User: The site centres on a phenylalanine in a strand of the target, with a lysine just before it and an arginine just after. What is this protein, and what does the binder start from?

Expert: The target is a histone family DNA-binding protein from Burkholderiaceae, and the starting binder is an 85-residue minibinder of four helices.

Target sequence: MNKTELIDHIAQQAEISKAAAGRALEAVIGGVKGTLKKGGSVTLVGFGTFAVGKRTARTGRNPRTGDAIKIKAAKVPKFRPGKALKDALN
Starting binder: GGPSARDAVKELLEELIRAADDGESPDALLSRVLERMKSESNPAAIAMYLAIALLILLIKDPDDLKEQFEEMIEDLSDDDDDEDQ

Folding the sequences together gives this model.
């Protein structure tokens, strides 16, 4: 299953067209990525926050050459559920 | 009753970590999330599943995903005493 199946689910649950659901999902993804690139975060009250997290440094391999490389710590997206959402899980 | 919605979310995250360790693709991980979401009735659990699905779409790298899933499990398990203070 892929992104298309997620779009179909959104369209069904929100009772909107698949095209509208697709545009909404792309807008969310693009908004989060763009905001995080600027060093900001996306907070949805009652839900949680998409923020910049840290990737731990590790050793990997270059997939093109196979050479061992050091993969430096980097910034990656993360999600932190808000208190209201966590409380609702009880 | 049965397991809490919090436990259900943690179980999915653990499943995704194992699947990522087994080399499953981001598309396969997303499929697991969406299948769990189809059978879920708790709105808070559904919200968490949607957040996880968005992370998969945002990150894609299975090692980075696994690290974030582990952090989410810790955040959801933070009912322990304040031993860090």
């Amino acid at each position: 299953m892929n992104k298309t199946e997620l779009i179909d689910h959104i369209a069904q649950q929100a009772e909107i067209s698949k095209a509208a659901a697709g545009r909404a999902l792309e807008a969310v993804i693009g908004g989060v990525k763009g905001t995080l690139k600027k060093g900001g975060s996306v907070t949805l009250v009652g839900f949680g926050t998409f923020a910049v997290g840290k990737r731990t440094a590790r050793t990997g391999r270059n997939p093109r050459t196979g050479d061992a490389i050091k993969i430096k710590a980097a910034k990656v997206p993360k999600f932190r559920p808000g208190k209201a959402l966590k409380d609702a899980l009880n | 009753g049965g397991p809490s919605a919090r436990d259900a979310v943690k179980e999915l995250l653990e499943e995704l970590i194992r699947a990522a360790d087994d080399g499953e693709s981001p598309d396969a991980l997303l499929s697991r999330v969406l299948e769990r979401m189809k059978s879920e009735s708790n709105p808070a659990a559904i919200a968490m599943y949607l957040a996880i699905a968005l992370l998969i779409l945002l990150i894609k790298d299975p090692d980075d995903l696994k690290e974030q899933f582990e952090e989410m499990i810790e955040d959801l398990s933070d009912d322990d005493d304040d031993e860090d203070q």

That phenylalanine is the target's F79, between K78 and R80. In the starting model, binder helix 3 lays A51 and L55 against it. Helix 3 also reaches the target's F47, F50, L85 and L89, while helix 2 faces N2, E5, L6 and H9. The structures and the outcomes here are all computed; nothing is measured in a lab.

User: Take D27E/L30E/D61E. D27 and L30 sit on helix 2 against the target's N2, and D61 is in a loop, touching nothing. In what direction, if any, would this move binding to the target?

Expert: Downward, by a plain margin, in the prediction. E27 and E30 both lose N2, and E61 is as free of contacts as D61. Elsewhere the binder's L34 loses the target's L6 and M37 loses H9. Perhaps a charged side chain suits position 30 less than leucine does, but the mutations come together. The start remains the running best.

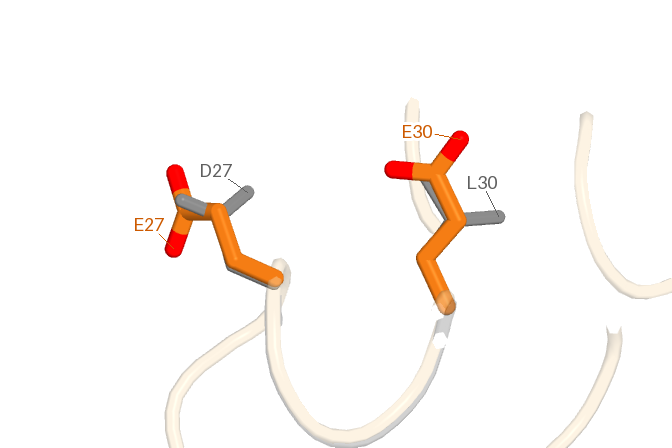
D27E and L30E, with the old side chains in gray and the new ones in orange; no target residue, which would be blue, is close enough to be drawn. Throughout, dashed lines are the polar contacts of just the one model drawn; some don't hold up in repeat predictions, and the text doesn't count them.

User: What happens to affinity for the target when L34N/A44L/L58I/D75N is introduced? L34 packs on the target's E5 and L6, A44 on A88 and L89, and L58 on V32, K33, F50 and P77, while D75 forms a salt bridge with K86.

Expert: Predicted affinity falls, again plainly. N34 trades its packing for a hydrogen bond to the backbone of the target's N2. L44 keeps A88 but not L89, I58 loses F50, and N75 only grazes R80, P81 and K86. Asparagine has no charge, which probably explains the lost salt bridge, though not necessarily the whole decline. The start is kept.

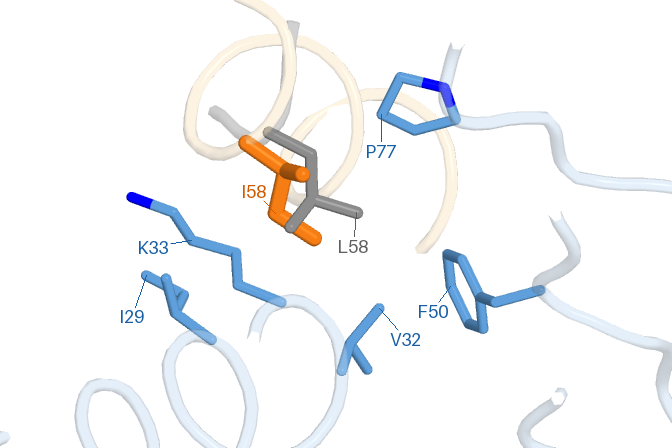
L58I beside the target's I29, V32, K33, F50 and P77.

User: How would you characterise the impact of L34V/L55M/D79G on the bound state? L55 packs on the target's F50, P77, K78 and F79; D79 is in a loop without contacts.

Expert: The bound state is predicted to be stabilised, by a wide margin. V34 still packs on the target's E5 and L6, M55 keeps all four of its partners, and G79 touches nothing. Elsewhere, the binder's Q68 gains a hydrogen bond to the backbone of F79, and D75 gains a salt bridge with R80. Both swaps at the interface stay nonpolar, which may be why the packing survives, but no single mutation can claim the gain. All three carry forward in the new running best.

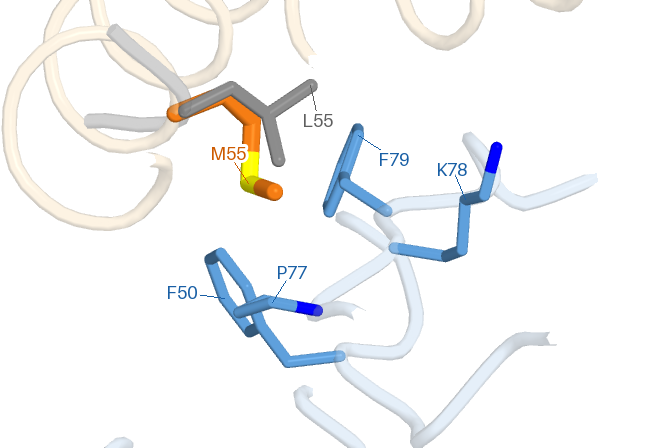
L55M beside the target's F50, P77, K78 and F79.

User: Good or bad for binding: M55Q/L58M/E83D? The first two are on helix 3, and E83 is in a contact-free loop.

Expert: Bad, and heavily so, by the prediction. Q55 keeps its packing on the target's F79 and adds a hydrogen bond to the backbone of P77, but no longer packs on F50, P77 or K78. M58 keeps every contact of L58, and D83 touches nothing. The binder's D75 also loses its salt bridge with R80. Glutamine's polarity may suit this greasy patch poorly. The running best is unchanged.

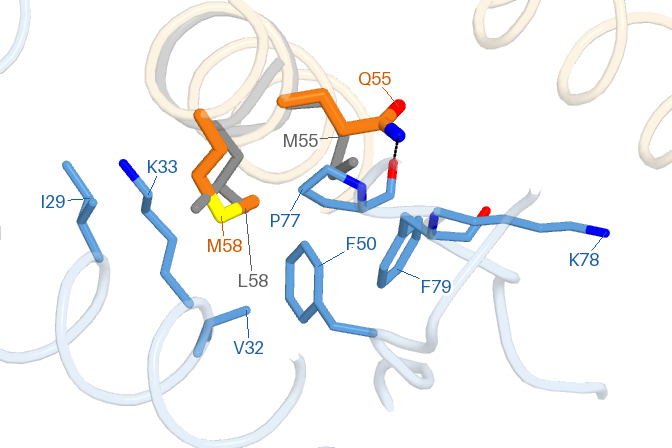
L58M and M55Q beside the target's I29, V32, K33, F50, P77, K78 and F79.

User: In what direction, if any, would K10I/S39A/A47S/D81G move binding? Only A47, on helix 3, has contacts: the target's F47 and L85.

Expert: Upward, by a plain margin, as modelled. S47 holds both F47 and L85, plausibly because serine is nearly as small as alanine. I10, A39 and G81 touch nothing. Around them, the binder's D75 gains packing on P81, while R6 loses a hydrogen bond to the backbone of K86. These contacts don't account for the improvement. All four mutations join the running best.

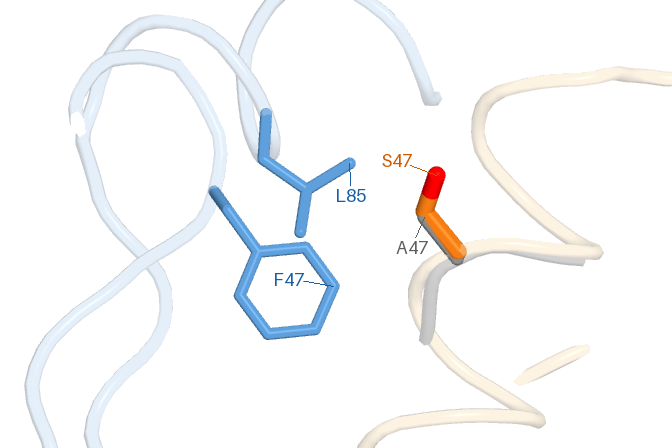
A47S beside the target's F47 and L85.

User: What happens to affinity when P3M/P26K/P62M is introduced? P26, on helix 2, packs on the target's M1; the other two have no contacts.

Expert: Predicted affinity rises, plainly. Yet K26 only grazes M1, and M3 and M62 remain clear of the target, so the contacts offer no explanation. All three prolines are replaced together, and none can be singled out. The running best now carries M3, K26 and M62.

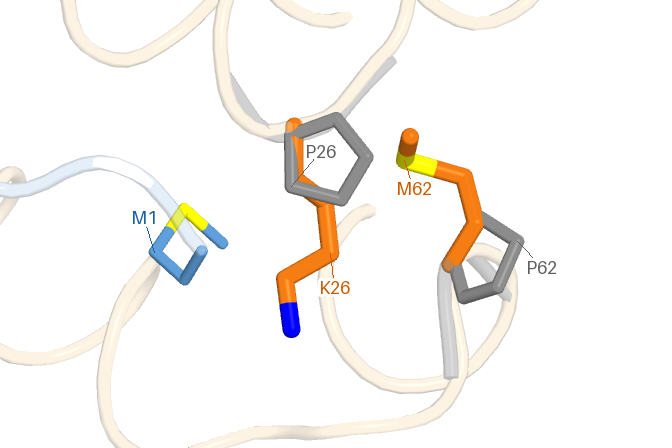
P26K and P62M, with the target's M1.

User: How would you characterise the impact of M55K/L57P/E67Q/D75E on the bound state? L57 packs on the target's M1, K3, L25 and I29, E67 grazes K78, and D75 packs on P81 and K86, with a salt bridge to K86.

Expert: The bound state is predicted to be strongly destabilised. The model no longer places the binder with any assurance, so there are no new contacts to interpret. Proline tends to break helices, and position 57 lies in helix 3, which may contribute. Lysine at 55 also puts a charge where methionine packs. The variant can't separate these effects, and the running best stays.

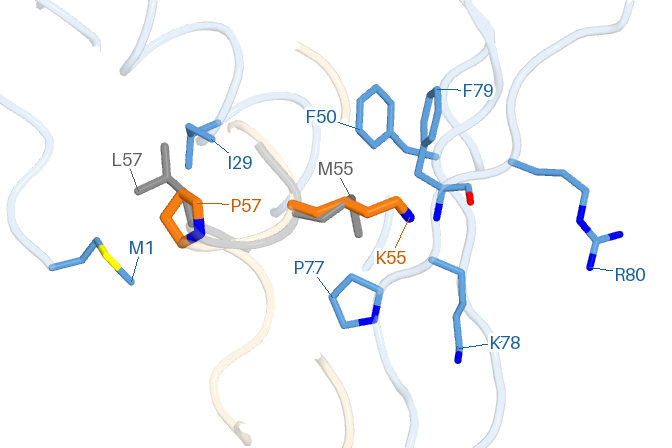
M55K and L57P beside the target's M1, I29, F50, P77, K78, F79 and R80.

User: Good or bad for binding: A44L/A53S/I56Y/M72F? A44 packs on the target's A88 and L89, A53 on L6 and M72 on F79; I56 just grazes M1.

Expert: Bad, by a large predicted margin. L44 swaps L89 for L85, S53 keeps L6, Y56 loses M1, and F72 keeps F79 and adds P81. Meanwhile the binder's S47 loses L85, M37 loses L6 and L76 loses K86. Leucine's extra bulk at 44 may crowd its neighbours, though three other mutations accompany it. The running best holds.

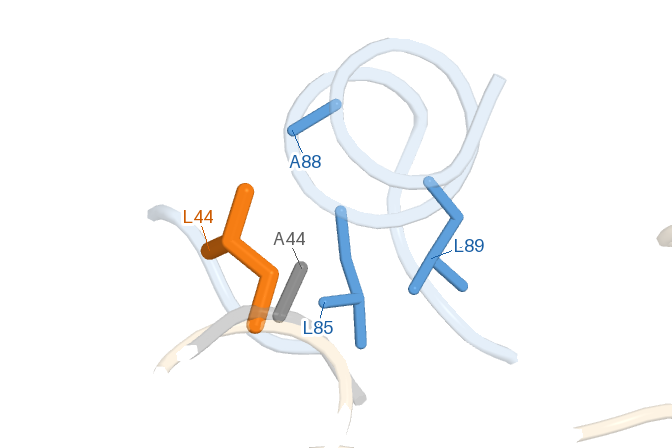
A44L beside the target's L85, A88 and L89.

User: In what direction, if any, would A45P/S47D/L76M/E83L move binding? A45 grazes the target's L89, L76 on helix 4 packs on K86, and E83 has no contacts.

Expert: Downward, and far, in the prediction. D47 keeps F47 but loses L85, M76 moves from K86 to L89, and P45 still only grazes L89. L83 touches nothing. The unchanged A44 loses both A88 and L89. A charge at 47 probably sits badly beside nonpolar L85, but a proline inside helix 3 arrives with it. Nothing carries forward.

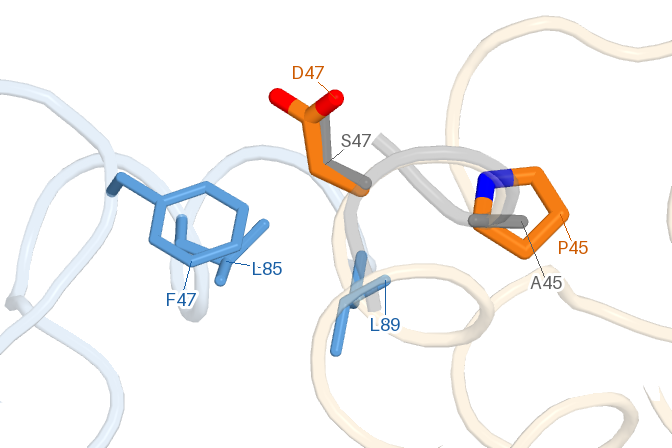
S47D and A45P beside the target's F47, L85 and L89.

User: What happens to affinity when R6K/S47Q/I56L/Q68A is introduced? R6, on helix 1, packs on the target's L89, pairs with it backbone to backbone, and hydrogen-bonds to N90. Q68 packs on K78 and hydrogen-bonds to the backbone of F79.

Expert: Predicted affinity falls steeply. K6 keeps its contacts with L89 but loses N90. A68 only grazes P77, as alanine is too short and nonpolar to replace glutamine's hydrogen bond. Q47 keeps F47 and L85, while L56 loses its light touch on M1. The binder's E71 also loses its salt bridge with K78. The share of each mutation is unknown, and the running best remains.

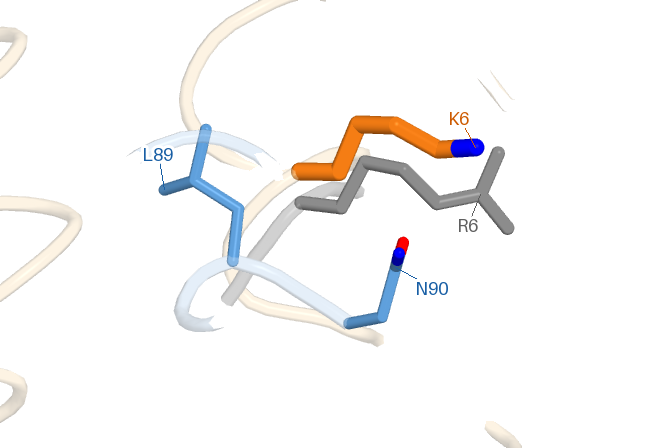
R6K beside the target's L89 and N90.

User: How would you characterise the impact of E11D/S25T/E83D on the bound state? None of these positions touches the target.

Expert: The bound state is predicted to be essentially unaltered. The new side chains also stay clear of the target, and each swap is chemically mild, which fits the result. The one listed loss is the binder's K38 packing on H9. The running best is kept.

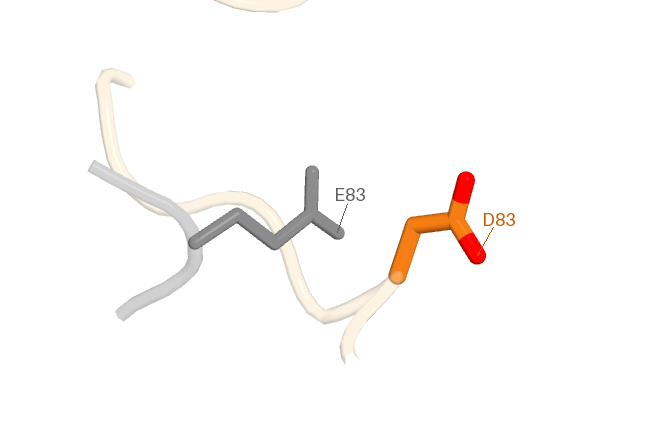
E83D, with no target residue close enough to be drawn.

User: Good or bad for binding: L12F/I52A/S77E? These too lie away from the target, on helices 1, 3 and 4.

Expert: Neither good nor bad, as predicted. F12, A52 and E77 make no contacts. The binder's D75 gains a salt bridge with the target's R80, yet the outcome barely moves. The running best stays as it is.

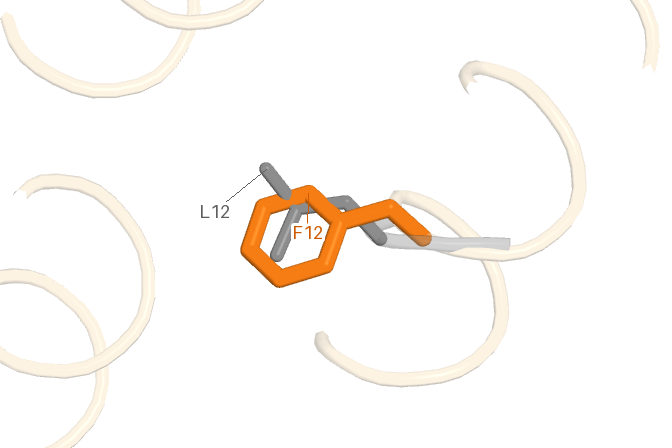
L12F, with no target residue close enough to be drawn.

User: In what direction, if any, would K26F/M55R/D84S move binding? K26 grazes the target's M1, M55 has its four partners, and D84 has none.

Expert: Downward, by a wide predicted margin. R55 keeps F79 but loses F50, P77 and K78. F26 grazes N2 instead of M1, and S84 touches nothing. The binder's D64 also loses its packing on R55 and V76. Arginine's positive charge probably suits a patch containing K78 less well than neutral methionine, though K26F may matter too. The running best is unchanged.

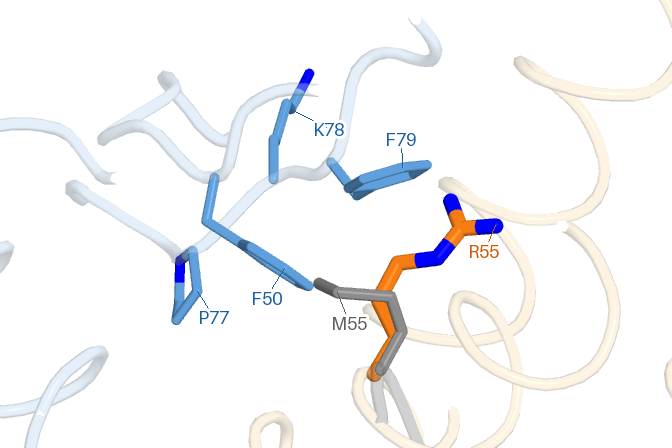
M55R beside the target's F50, P77, K78 and F79.

User: What happens to affinity when D7E/S25T/D78N is introduced? All three positions are free of contacts.

Expert: Predicted affinity holds steady. E7, T25 and N78 remain off the interface, which probably explains the small effect. The binder's R6 gains a hydrogen bond to the backbone of the target's K86, without a visible benefit. Nothing is carried forward.

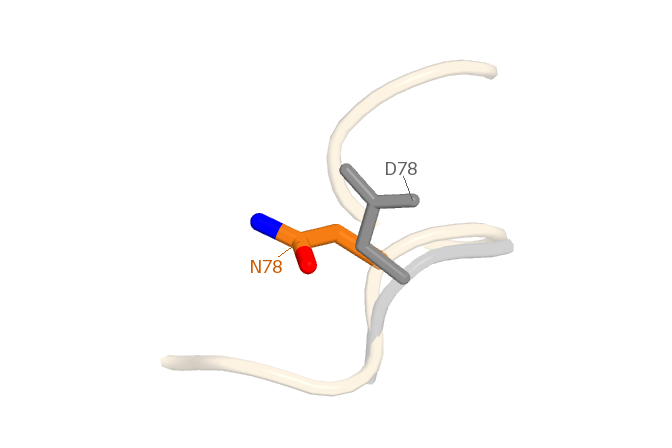
D78N, with no target residue close enough to be drawn.

User: How would you characterise the impact of V34N/M48W/L57V/D84A on the bound state? M48, on helix 3, packs on the target's P81, L85 and L89.

Expert: The bound state is predicted to be severely destabilised. W48 actually gains contacts, adding K86 and a hydrogen bond to the backbone of L85. But N34 loses L6, keeping E5 with a hydrogen bond, and V57 keeps only I29 of its four partners, as might be expected from a smaller side chain. A84 touches nothing. The binder's A5 and the backbone of R6 also lose L89. The running best stands.

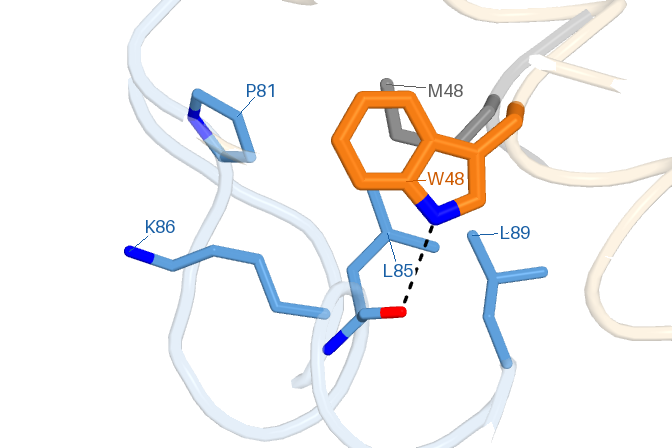
M48W beside the target's P81, L85, K86 and L89.

User: Good or bad for binding: V9D/E71K/E83K? V9 grazes the target's L89, and E71 packs on K78 and forms a salt bridge with it.

Expert: Bad, by a large margin in the prediction, with no trustworthy placement of the binder. K71 would set a positive charge against the target's positive K78, a likely source of trouble. V9D also puts a charge near L89, so the blame can't be assigned. The running best remains.

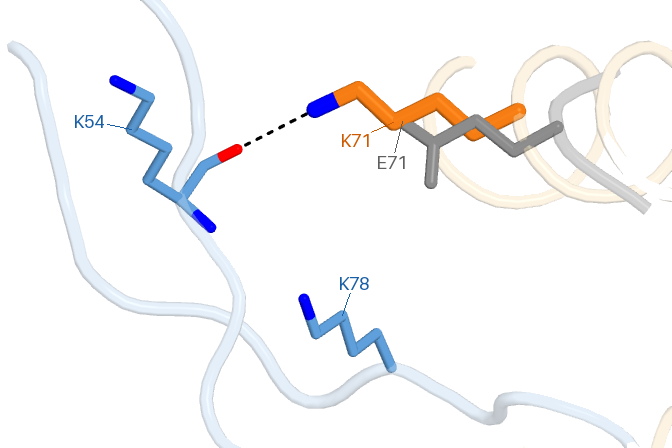
E71K beside the target's K54 and K78.

User: In what direction, if any, would V9P/S47D/L54N move binding? L54, on helix 3, packs on the target's F50.

Expert: Downward, and steeply, as modelled. The binder again has no reliable placement, so the new contacts can't be read. L54N replaces a greasy side chain with a polar one at F50, a plausible weakness, but a proline in helix 1 and a charge at 47 come with it. The running best is kept.

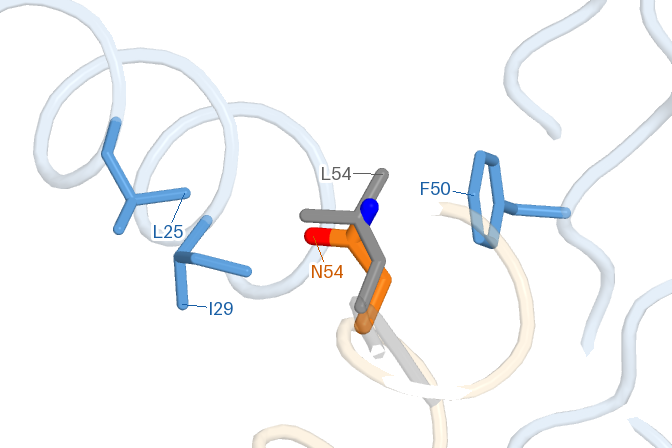
L54N beside the target's L25, I29 and F50.

User: What happens to affinity when A5F/A44M/L76W is introduced? A5 packs on the target's L89.

Expert: Predicted affinity falls sharply. F5 keeps L89, M44 trades L89 for L85, and W76 keeps K86 while adding L89. Around them, the binder's S47 loses L85, M72 loses F79 and D75 loses its packing on K86. Three larger side chains may crowd this end of the interface, though their effects can't be separated.

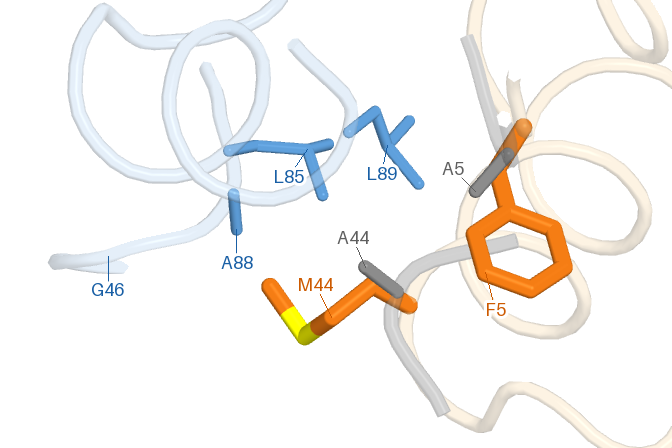
A44M and A5F beside the target's G46, L85, A88 and L89.

User: So which design ends up best?

Expert: The one that gains L34V/L55M/D79G, then K10I/S39A/A47S/D81G, then P3M/P26K/P62M. It is predicted to bind far better than the start, with a confidently modelled interface.

Final binder: GGMSARDAVIELLEELIRAADDGESKDALLSRVVERMKAESNPAAISMYLAIALMILLIKDMDDLKEQFEEMIEDLSDGDGDEDQ

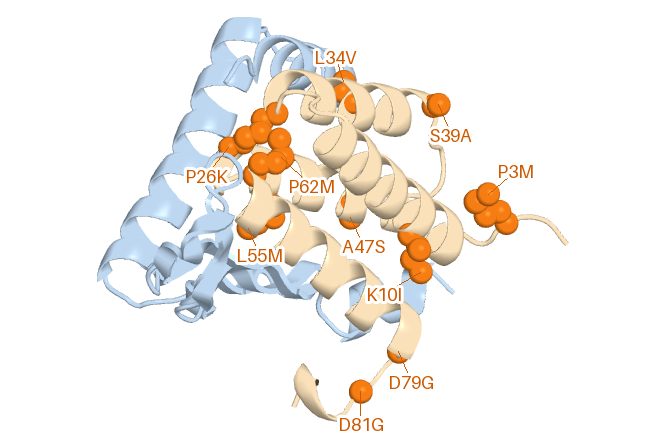
The whole final complex, with the target in pale blue, the binder in pale orange, and the side chains that differ from the start as orange spheres.

User: What does this target want from a binder?

Expert: The predictions favor a nonpolar helix 3. M55 covers the target's F50, P77, K78 and F79, and every polar or charged replacement there comes in a much weaker variant. L54, L57 and L58 line the neighbouring groove, from M1 and L25 to F50 and P77; changes there also accompany losses, even the conservative ones at 58. Near L85 and L89, small residues look safest: alanine at 44 and serine at 47. On helix 2, V34 suits L6 better than asparagine appears to.

Around that core, polar partners matter. E71 and D75 answer the target's K78 and K86, D64 pairs with R55, Q68 holds the backbone of F79, and R6 reaches N90. The predictions favor keeping these, and avoiding a positive charge at 55 or 71, a negative one at 47, bulk at 44, and proline within the contacting helices. Most of these warnings come from combined mutations, so they are leanings rather than rules. Mild swaps away from the interface, as at 7, 11, 25 or 78, seem to cost little.